A glutamate on one helix of this bacterial copper ion binding protein offered its carboxylate to both the CDR3 loop and the framework of a nanobody. Computed assessments of the interface, not experiments, supplied every structure and binding outcome described here.

Target sequence: MFKLNIEGMSCQHCVNTVTKILESMGNLKNIKVSLEDKAAYFEADKGGDFELIKAKVEEKGYKVTGWEEK

Starting nanobody: QVQLVESGGGLAKPGGSLRLSCVATGTVGSINFMGWYRQAPGKDRELVAEIDIDGTTDYADSVKGRFTISRDDAKNAVYLQMSDLKSEDTAVYYCNILDEIRDEEGYSVYSYWGQGTRVTVSS

In silico complex, binder last:
């Protein structure tokens, strides 16, 4: 289980956008994106491609401030 | 928790038609997006079609004009009408939904997937 910390999600549309970006990676499971936590949660086999995830999320105007394994 | 049940896959001839169905059951919130993805042998999973709560659709270029997605919110169902099928449409088709939950802890979106239904197009 990974937690991706994300700044700039201010509304429901933002949460949906981030969720679709994570789904587009094709290898992430059990995705949850929480507005109040300012975070996304997911499982990734063999570790996620976090630099690519960060790049895609930041391309939409959000900021990835870090990630951690839970 | 939500479970997705896909149906409607099978064998088709080139130029034929199939209709896929997916029904969400369980503790469903408000479904923002419903969609179909597919994965052919040796390829990555790809978006085929999606439809949002307002009925706005998006299609992969390879299926535009041949496939139509629709949703029935009363049944929590999504459908994919596939026409003019081609051999390159052969894949396992997966249903996906983004379920919206708003509770005392706030607003969250959860992603759920079906187990897949096989579509084979061969002459």
């Amino acid at each position: 289980m990974f937690k991706l910390n994300i700044e700039g999600m201010s509304c429901q549309h933002c949460v949906n956008t981030v969720t679709k970006i994570l789904e587009s990676m094709g290898n992430l499971k059990n995705i949850k994106v929480s507005l109040e936590d300012k975070a996304a949660y997911f499982e990734a086999d063999k570790g996620g491609d976090f630099e690519l995830i960060k790049a895609k999320v930041e391309e939409k105007g959000y900021k990835v401030t870090g990630w951690e394994e839970k | 928790q939500v479970q997705l049940v896909e149906s409607g896959g099978g064998l088709a001839k080139p130029g034929g038609s199939l209709r896929l169905s997916c029904v969400a059951t369980g503790t469903v919130g408000s479904i923002n997006f419903m969609g179909w993805y597919r994965q052919a042998p040796g390829k990555d999973r790809e978006l085929v079609a999606e439809i949002d709560i307002d009925g706005t659709t998006d299609y992969a270029d390879s299926v535009k004009g041949r496939f139509t997605i629709s949703r029935d919110d009363a049944k929590n169902a999504v459908y994919l009408q596939m026409s003019d099928l081609k051999s390159e449409d052969t894949a396992v088709y997966y249903c996906n939904i983004l379920d919206e939950i708003r509770d005392e802890e706030g607003y969250s979106v959860y992603s759920y997937w079906g187990q897949g239904t096989r579509v084979t197009v061969s002459s």

Numbering runs sequentially along each chain, without an antibody scheme. That glutamate, Glu23, shared a helical face with the target's Gln12, Val15, Asn16, Thr19 and Lys20. Alongside, the binder's CDR3 formed backbone hydrogen bonds with the target's Ile31, Val33 and Leu35. Mutations below always refer to the binder, and the starting design was the first running best.

## Mutant 1

Once Asn32Leu, Tyr107Val and Ser111Val were made, the predicted interaction was severely undermined. No reliable pose emerged. The mutations removed side chains that hydrogen-bonded to the target's Asn16 and Glu23, plus a ring resting on its Gln12, Val15 and Leu35. Their individual costs could not be separated.

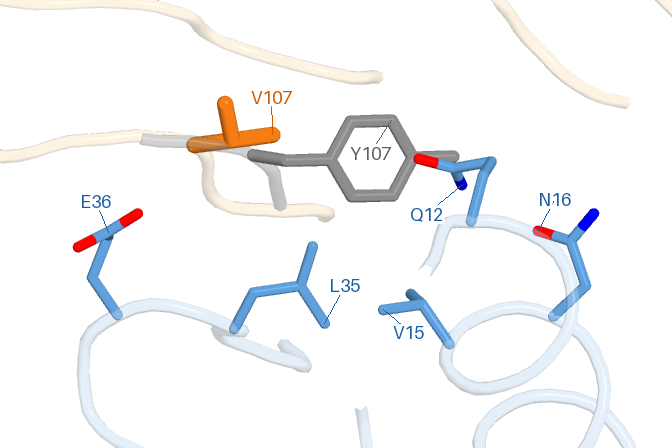
Tyr107Val near the target's Gln12, Val15 and Leu35, with the old side chain gray, the new one orange and target residues blue. These views use one predicted model apiece and draw its polar contacts as dashes; some don't hold up in repeat predictions, and the text doesn't count them.

## Mutant 2

Against the running best, Tyr110Leu and Ser111Asn sharply lowered predicted affinity. These CDR3 residues had hydrogen-bonded to the target's Lys32 and Glu23, respectively. Leucine lacks tyrosine's hydroxyl and asparagine is longer than serine, so either contact may have suffered, but the complex could not be modelled confidently.

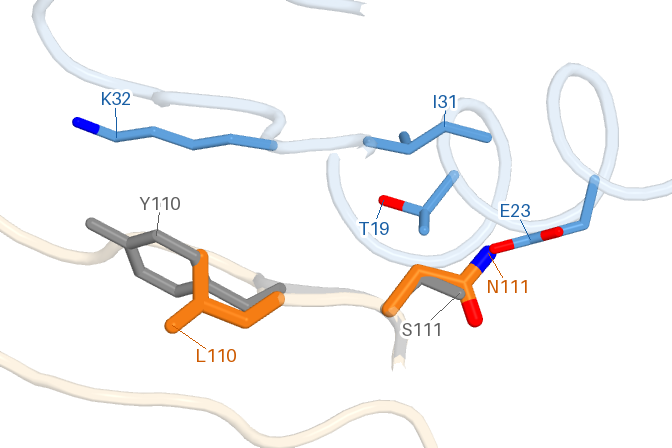
Tyr110Leu and Ser111Asn laid onto the earlier pose, near the target's Glu23 and Lys32.

## Mutant 3

For Leu98Met with Ser111Val, the predicted call was enhanced binding. In CDR3, the longer, flexible Met98 still lay against the target's Thr19 and Lys20 and also reached Asn16. Val111 traded serine's hydrogen bond to Glu23 for packing against Ile31, keeping its backbone bond. The binder's Asn96 bonded to Glu23 while its Trp113 let go. Added nonpolar contact may explain the gain, and both mutations were carried forward.

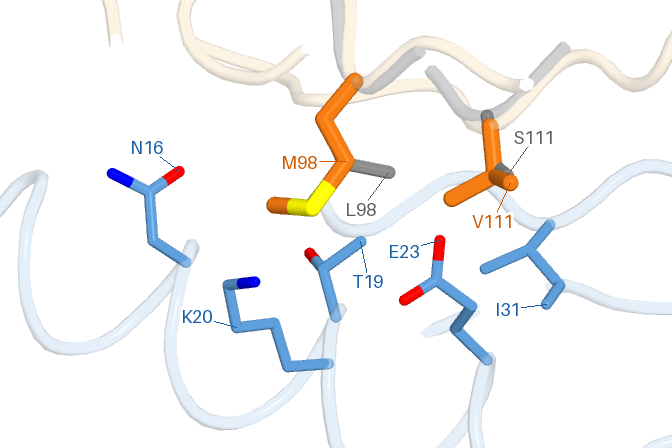
Leu98Met and Ser111Val with the target's Asn16, Thr19, Lys20, Glu23 and Ile31.

## Mutant 4

With Gly106Asn, Val109Asp and Tyr110Trp in place, the modelled interaction was greatly weakened, and its geometry was uncertain. Gly106 had only grazed the target's Glu36, whereas Val109 had sat against Val15 and Thr19. Burying a charge there was probably costly, although Trp110 also removed the hydroxyl that had met Lys32.

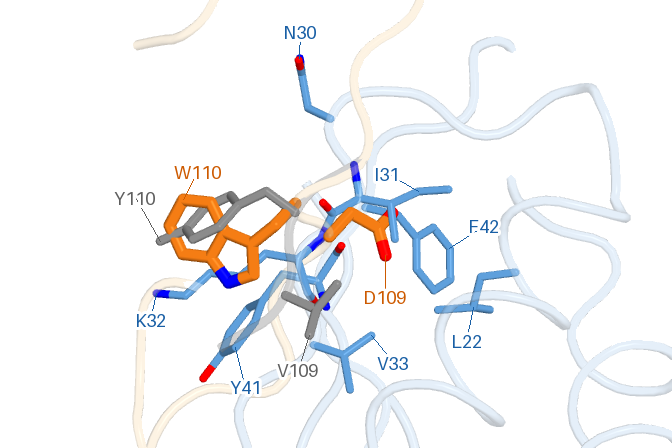
Val109Asp and Tyr110Trp laid onto the earlier pose, near the target's Ile31, Lys32 and Val33.

## Mutant 5

With the running best as baseline, Met98Leu and Tyr107Leu steeply lowered predicted affinity. No dependable pose was found. Leu98 had been tolerated in the starting design, which cast suspicion on position 107: leucine may not cover the target's Gln12, Val15 and Leu35 as a flat ring does.

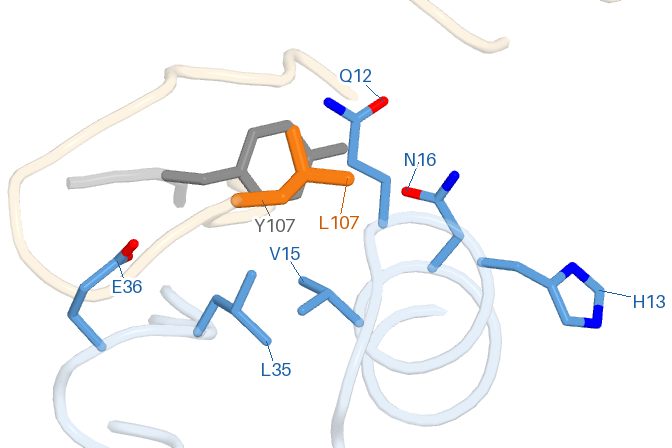
Tyr107Leu laid onto the earlier pose, near the target's Gln12, Val15 and Leu35.

## Mutant 6

Asp52Glu and Tyr107Phe drew a prediction of enhanced binding. Phe107 retained tyrosine's packing and its backbone bonds to the target's Leu35 and Glu36, so the hydroxyl appeared dispensable. Position 52, in CDR2, had no consistent contact either way. The binder's Glu100 replaced its Asn32 in bonding to the target's Asn16. Both mutations were kept.

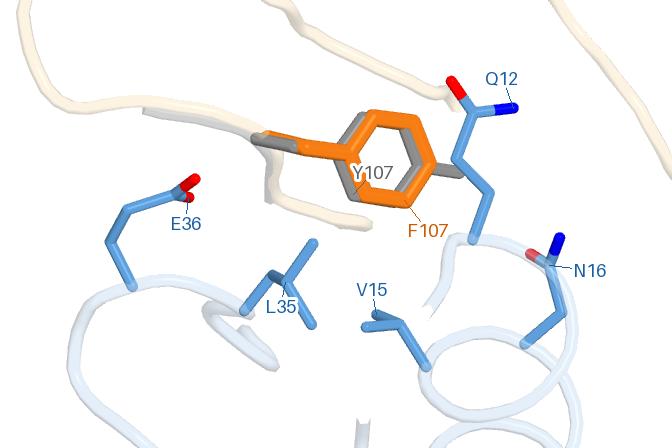
Tyr107Phe with the target's Gln12, Val15, Leu35 and Glu36.

## Mutant 7

Once Glu105Arg and Phe107Tyr were introduced, the predicted interaction was undermined. Tyr107 made the same contacts as phenylalanine. Glu105 had brushed the target's Lys32 and Glu36, and arginine brushed only Glu36. Either the restored hydroxyl or the charge reversal near Lys32 could have been responsible.

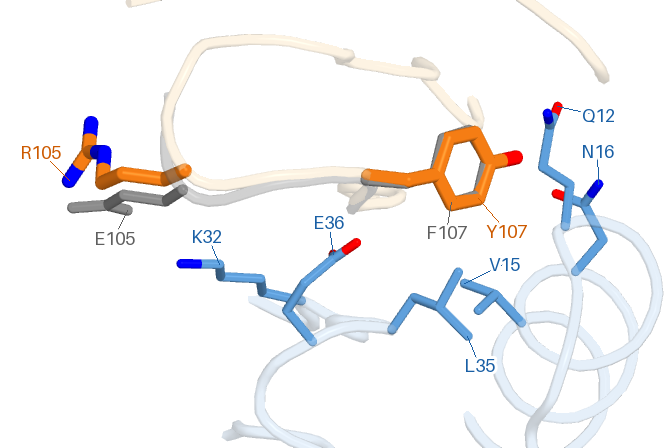
Glu105Arg and Phe107Tyr with the target's Val15, Lys32, Leu35 and Glu36.

## Mutant 8

Relative to the running best, Glu100Arg, Arg102Met and Val109Phe greatly lowered predicted affinity. The first two replaced CDR3 residues that hydrogen-bonded to the target's Asn16 and Gln12, and the third put a bulky ring beside Val15 and Thr19. Without a trustworthy pose, crowding remained only one possible explanation.

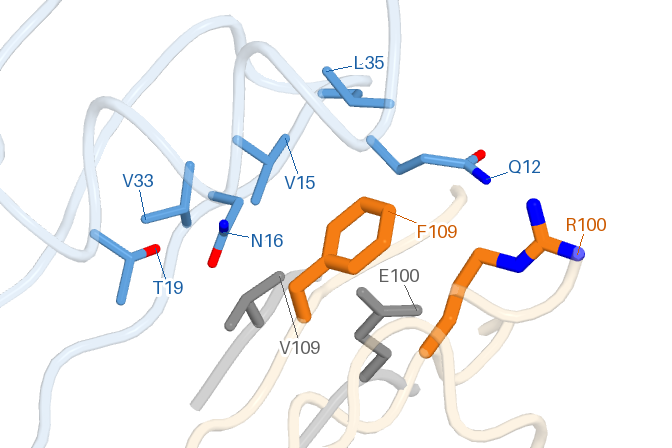
Glu100Arg and Val109Phe with the target's Val15, Asn16 and Thr19.

## Mutant 9

For Asn96Ile, Ser108Asn and Val109Met, the predicted call was much reduced binding. The mutant could not be placed with confidence. Isoleucine could not reproduce Asn96's hydrogen bond to the target's Glu23, and the other mutations enlarged residues lying against Lys32 and against Val15 and Thr19.

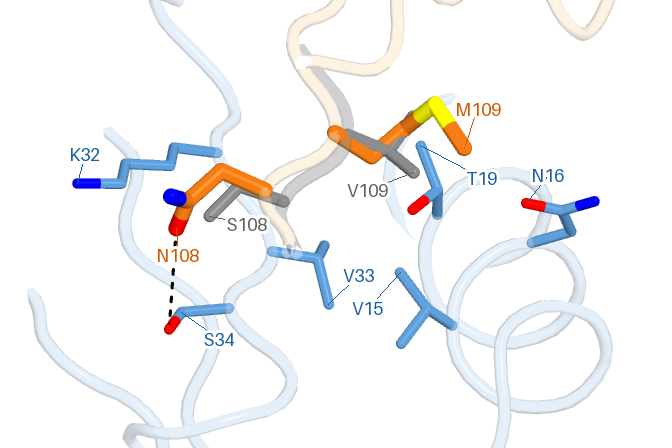
Ser108Asn and Val109Met with the target's Val15, Thr19 and Lys32.

## Mutant 10

After Asn32Tyr and Val109Met, the modelled interaction was badly undermined. Met109 kept its backbone bond to the target's Val33 but exchanged Val15 for Asn16. Tyr32, in CDR1, also pressed against Asn16, which lost its contacts with the binder's Met98 and Glu100. The larger side chains seemed to displace useful partners.

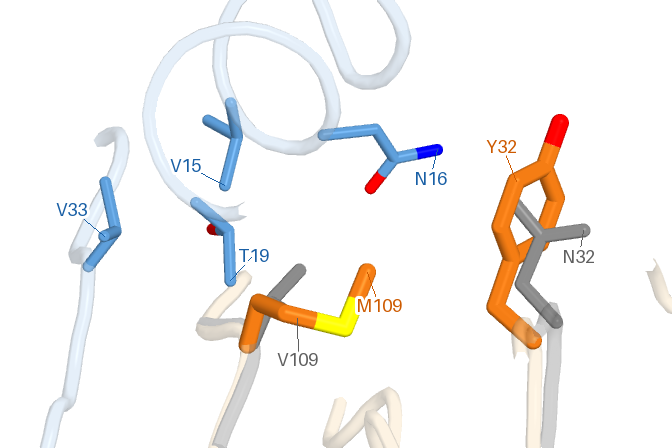
Asn32Tyr and Val109Met with the target's Val15, Asn16, Thr19 and Val33.

## Mutant 11

Compared with the running best, Val28Ile, Asn32Ser and Val111Ser raised predicted affinity. Little Ser32 hydrogen-bonded to the target's Asn16, which asparagine had by then only skimmed. Ser111 and Trp113 regained their bonds to Glu23, in place of the binder's Tyr37 and Asn96, and Val109 added contact with Asn16. Ile28, in CDR1, had no lasting contact. All three were carried forward, so Val111 had not been essential.

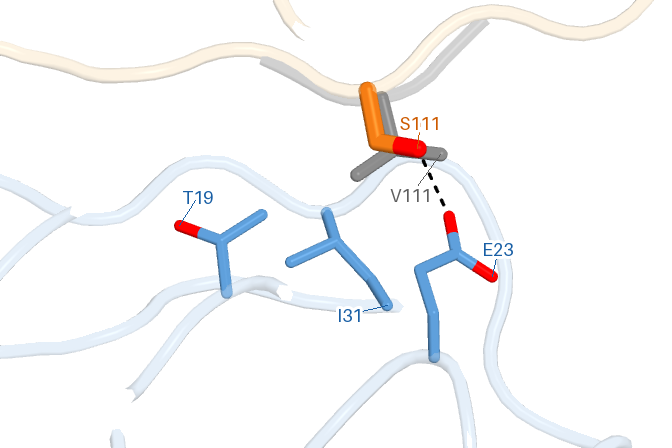
Val111Ser with the target's Thr19, Glu23 and Ile31.

## Mutant 12

Ser32Thr, Phe33Leu and Val109Ile drew a prediction of greatly reduced binding. No convincing pose remained, though the changes looked conservative. Isoleucine's extra carbon may have overfilled the space by the target's Val15, Asn16 and Thr19, but the CDR1 residues facing Asn16 and Lys20 had changed too.

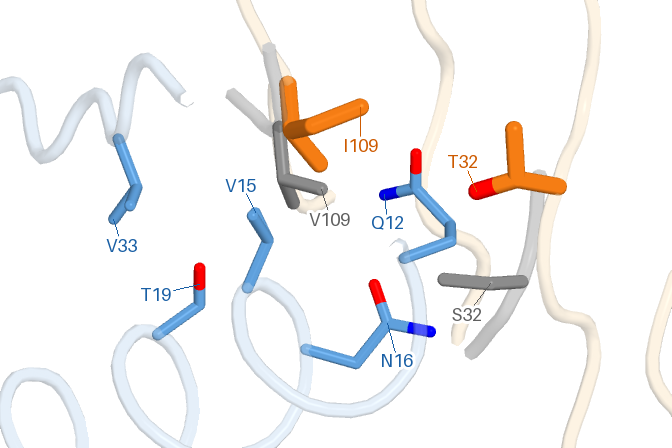
Ser32Thr and Val109Ile with the target's Val15, Asn16 and Thr19.

## Mutant 13

Once Ser32Asp and Met98Leu were made, the predicted interaction was weakened. Asp32 still bonded to the target's Asn16, and Leu98 still met Thr19 and Lys20. The binder's Phe33 gained contact with Asn16 as Val109 lost it. Such small shifts did not clearly explain the decline.

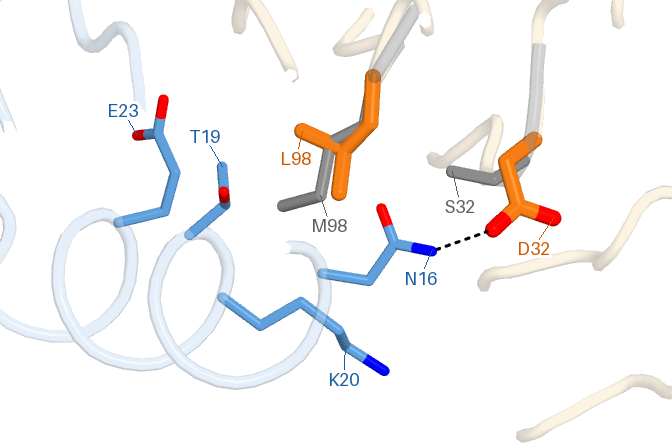
Ser32Asp and Met98Leu with the target's Asn16, Thr19 and Lys20.

## Mutant 14

Taking the running best as baseline, Asp58Ala, Met98Leu and Phe107Ile sharply lowered predicted affinity. Ile107 held its backbone bond to the target's Leu35 but lost the ring's packing. Leu98 shifted from Lys20 toward Asn16, Val109 left Asn16 and Thr19, and position 58 in CDR2 stayed clear of the target. New salt bridges to Glu23 and Lys32 apparently could not compensate.

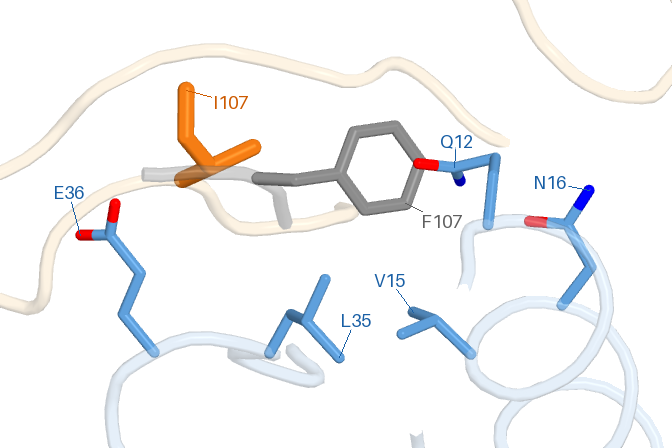
Phe107Ile with the target's Gln12, Val15 and Leu35.

## Mutant 15

For Phe33Ile with Ile53Ser, the predicted call was enhanced binding. Ile33 leaned on the target's Lys20 as phenylalanine had, suggesting that lysine's hydrocarbon stem did not need an aromatic partner. Position 53, in CDR2, had no stable contact before or after. The contacts left the gain unexplained, and both mutations joined the running best.

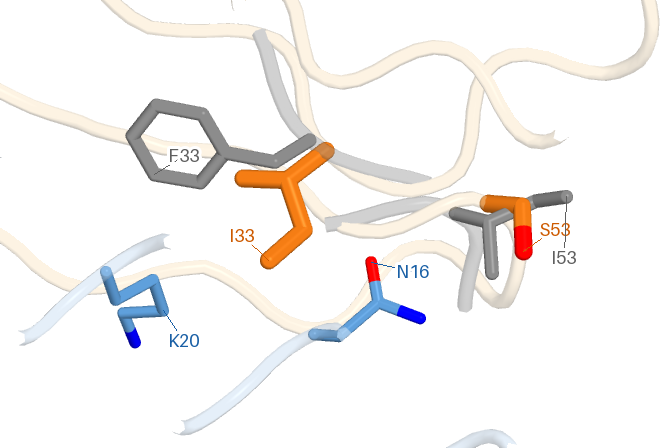
Phe33Ile and Ile53Ser with the target's Asn16 and Lys20.

## Mutant 16

With Glu105Ser and Ser108Ala in place, the predicted interaction stayed about as it was. Ala108 kept contact with the target's Lys32 and added Ser34, while Ser105 only grazed Glu36. Neither original side chain seemed crucial, and the running best was unchanged.

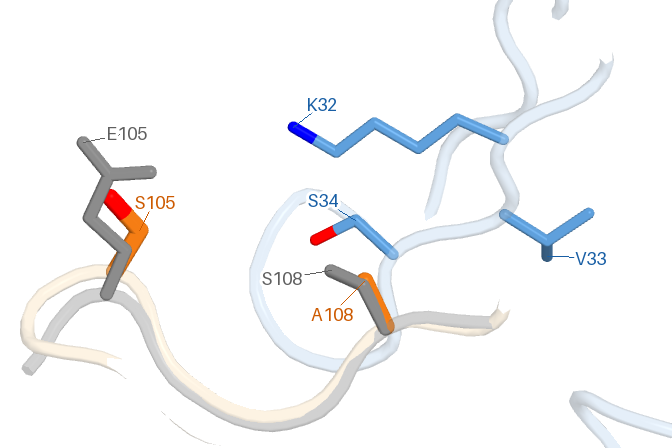
Glu105Ser and Ser108Ala with the target's Lys32 and Ser34.

## Mutant 17

Against the running best, Asp103Glu and Ser108Ala greatly lowered predicted affinity. Yet Glu103, in CDR3, gained a salt bridge to the target's Lys32, and Ala108 made the same contacts as in the previous mutant. That comparison pointed toward Glu103, although the contacts did not explain the loss.

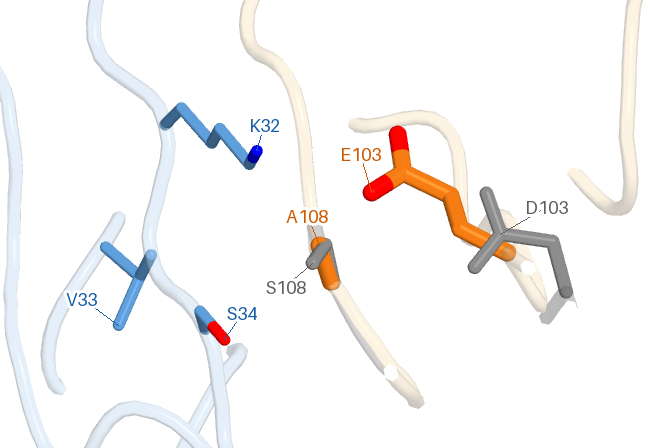
Asp103Glu and Ser108Ala with the target's Lys32 and Ser34.

## Mutant 18

Asp58Glu and Asp103Glu drew a prediction of reduced binding. Glu58 only just reached the target's Lys20, and Glu103 this time made no persistent contact. Lengthening these acidic side chains secured no firm interaction, but the reason for the decline was unclear.

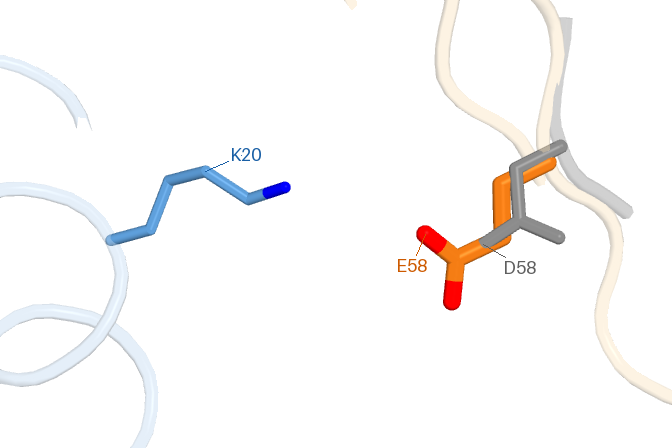
Asp58Glu with the target's Lys20.

## The resulting design

Mutant 15 was the overall best, with a confidently modelled interface and far better predicted binding than the start. It carried Val28Ile, Asn32Ser, Phe33Ile, Asp52Glu, Ile53Ser, Leu98Met and Tyr107Phe, none of which was tested alone.

Final sequence: QVQLVESGGGLAKPGGSLRLSCVATGTIGSISIMGWYRQAPGKDRELVAEIESDGTTDYADSVKGRFTISRDDAKNAVYLQMSDLKSEDTAVYYCNIMDEIRDEEGFSVYSYWGQGTRVTVSS

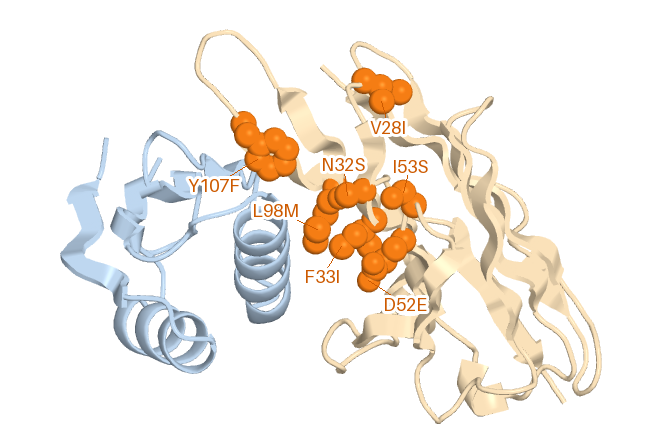
The final complex, with the target pale blue, the binder pale orange and side chains that differ from the start as orange spheres.

## What this target wants

The predictions favored a CDR3 whose backbone paired with the target's Ile31, Val33 and Leu35. Binder position 107 did best with a ring over Gln12, Val15 and Leu35, and position 109 with a compact valine against Val15 and Thr19. Binder Met98 suited Thr19 and Lys20, while Ile33 and Glu50 met that lysine's stem and charge.

The favored polar contacts joined binder Ser32 and Glu100 to the target's Asn16, binder Tyr110 to Lys32, and binder Ser111, Trp113 and Arg45 to Glu23, though valine was also tolerated at 111.

The predictions argued against aliphatic residues at binder position 107, any tested replacement of Val109 or Tyr110, a return to Leu98, and glutamate at 103. Each warning came from combined mutations, but together they suggested that preserving close packing mattered more than adding salt bridges.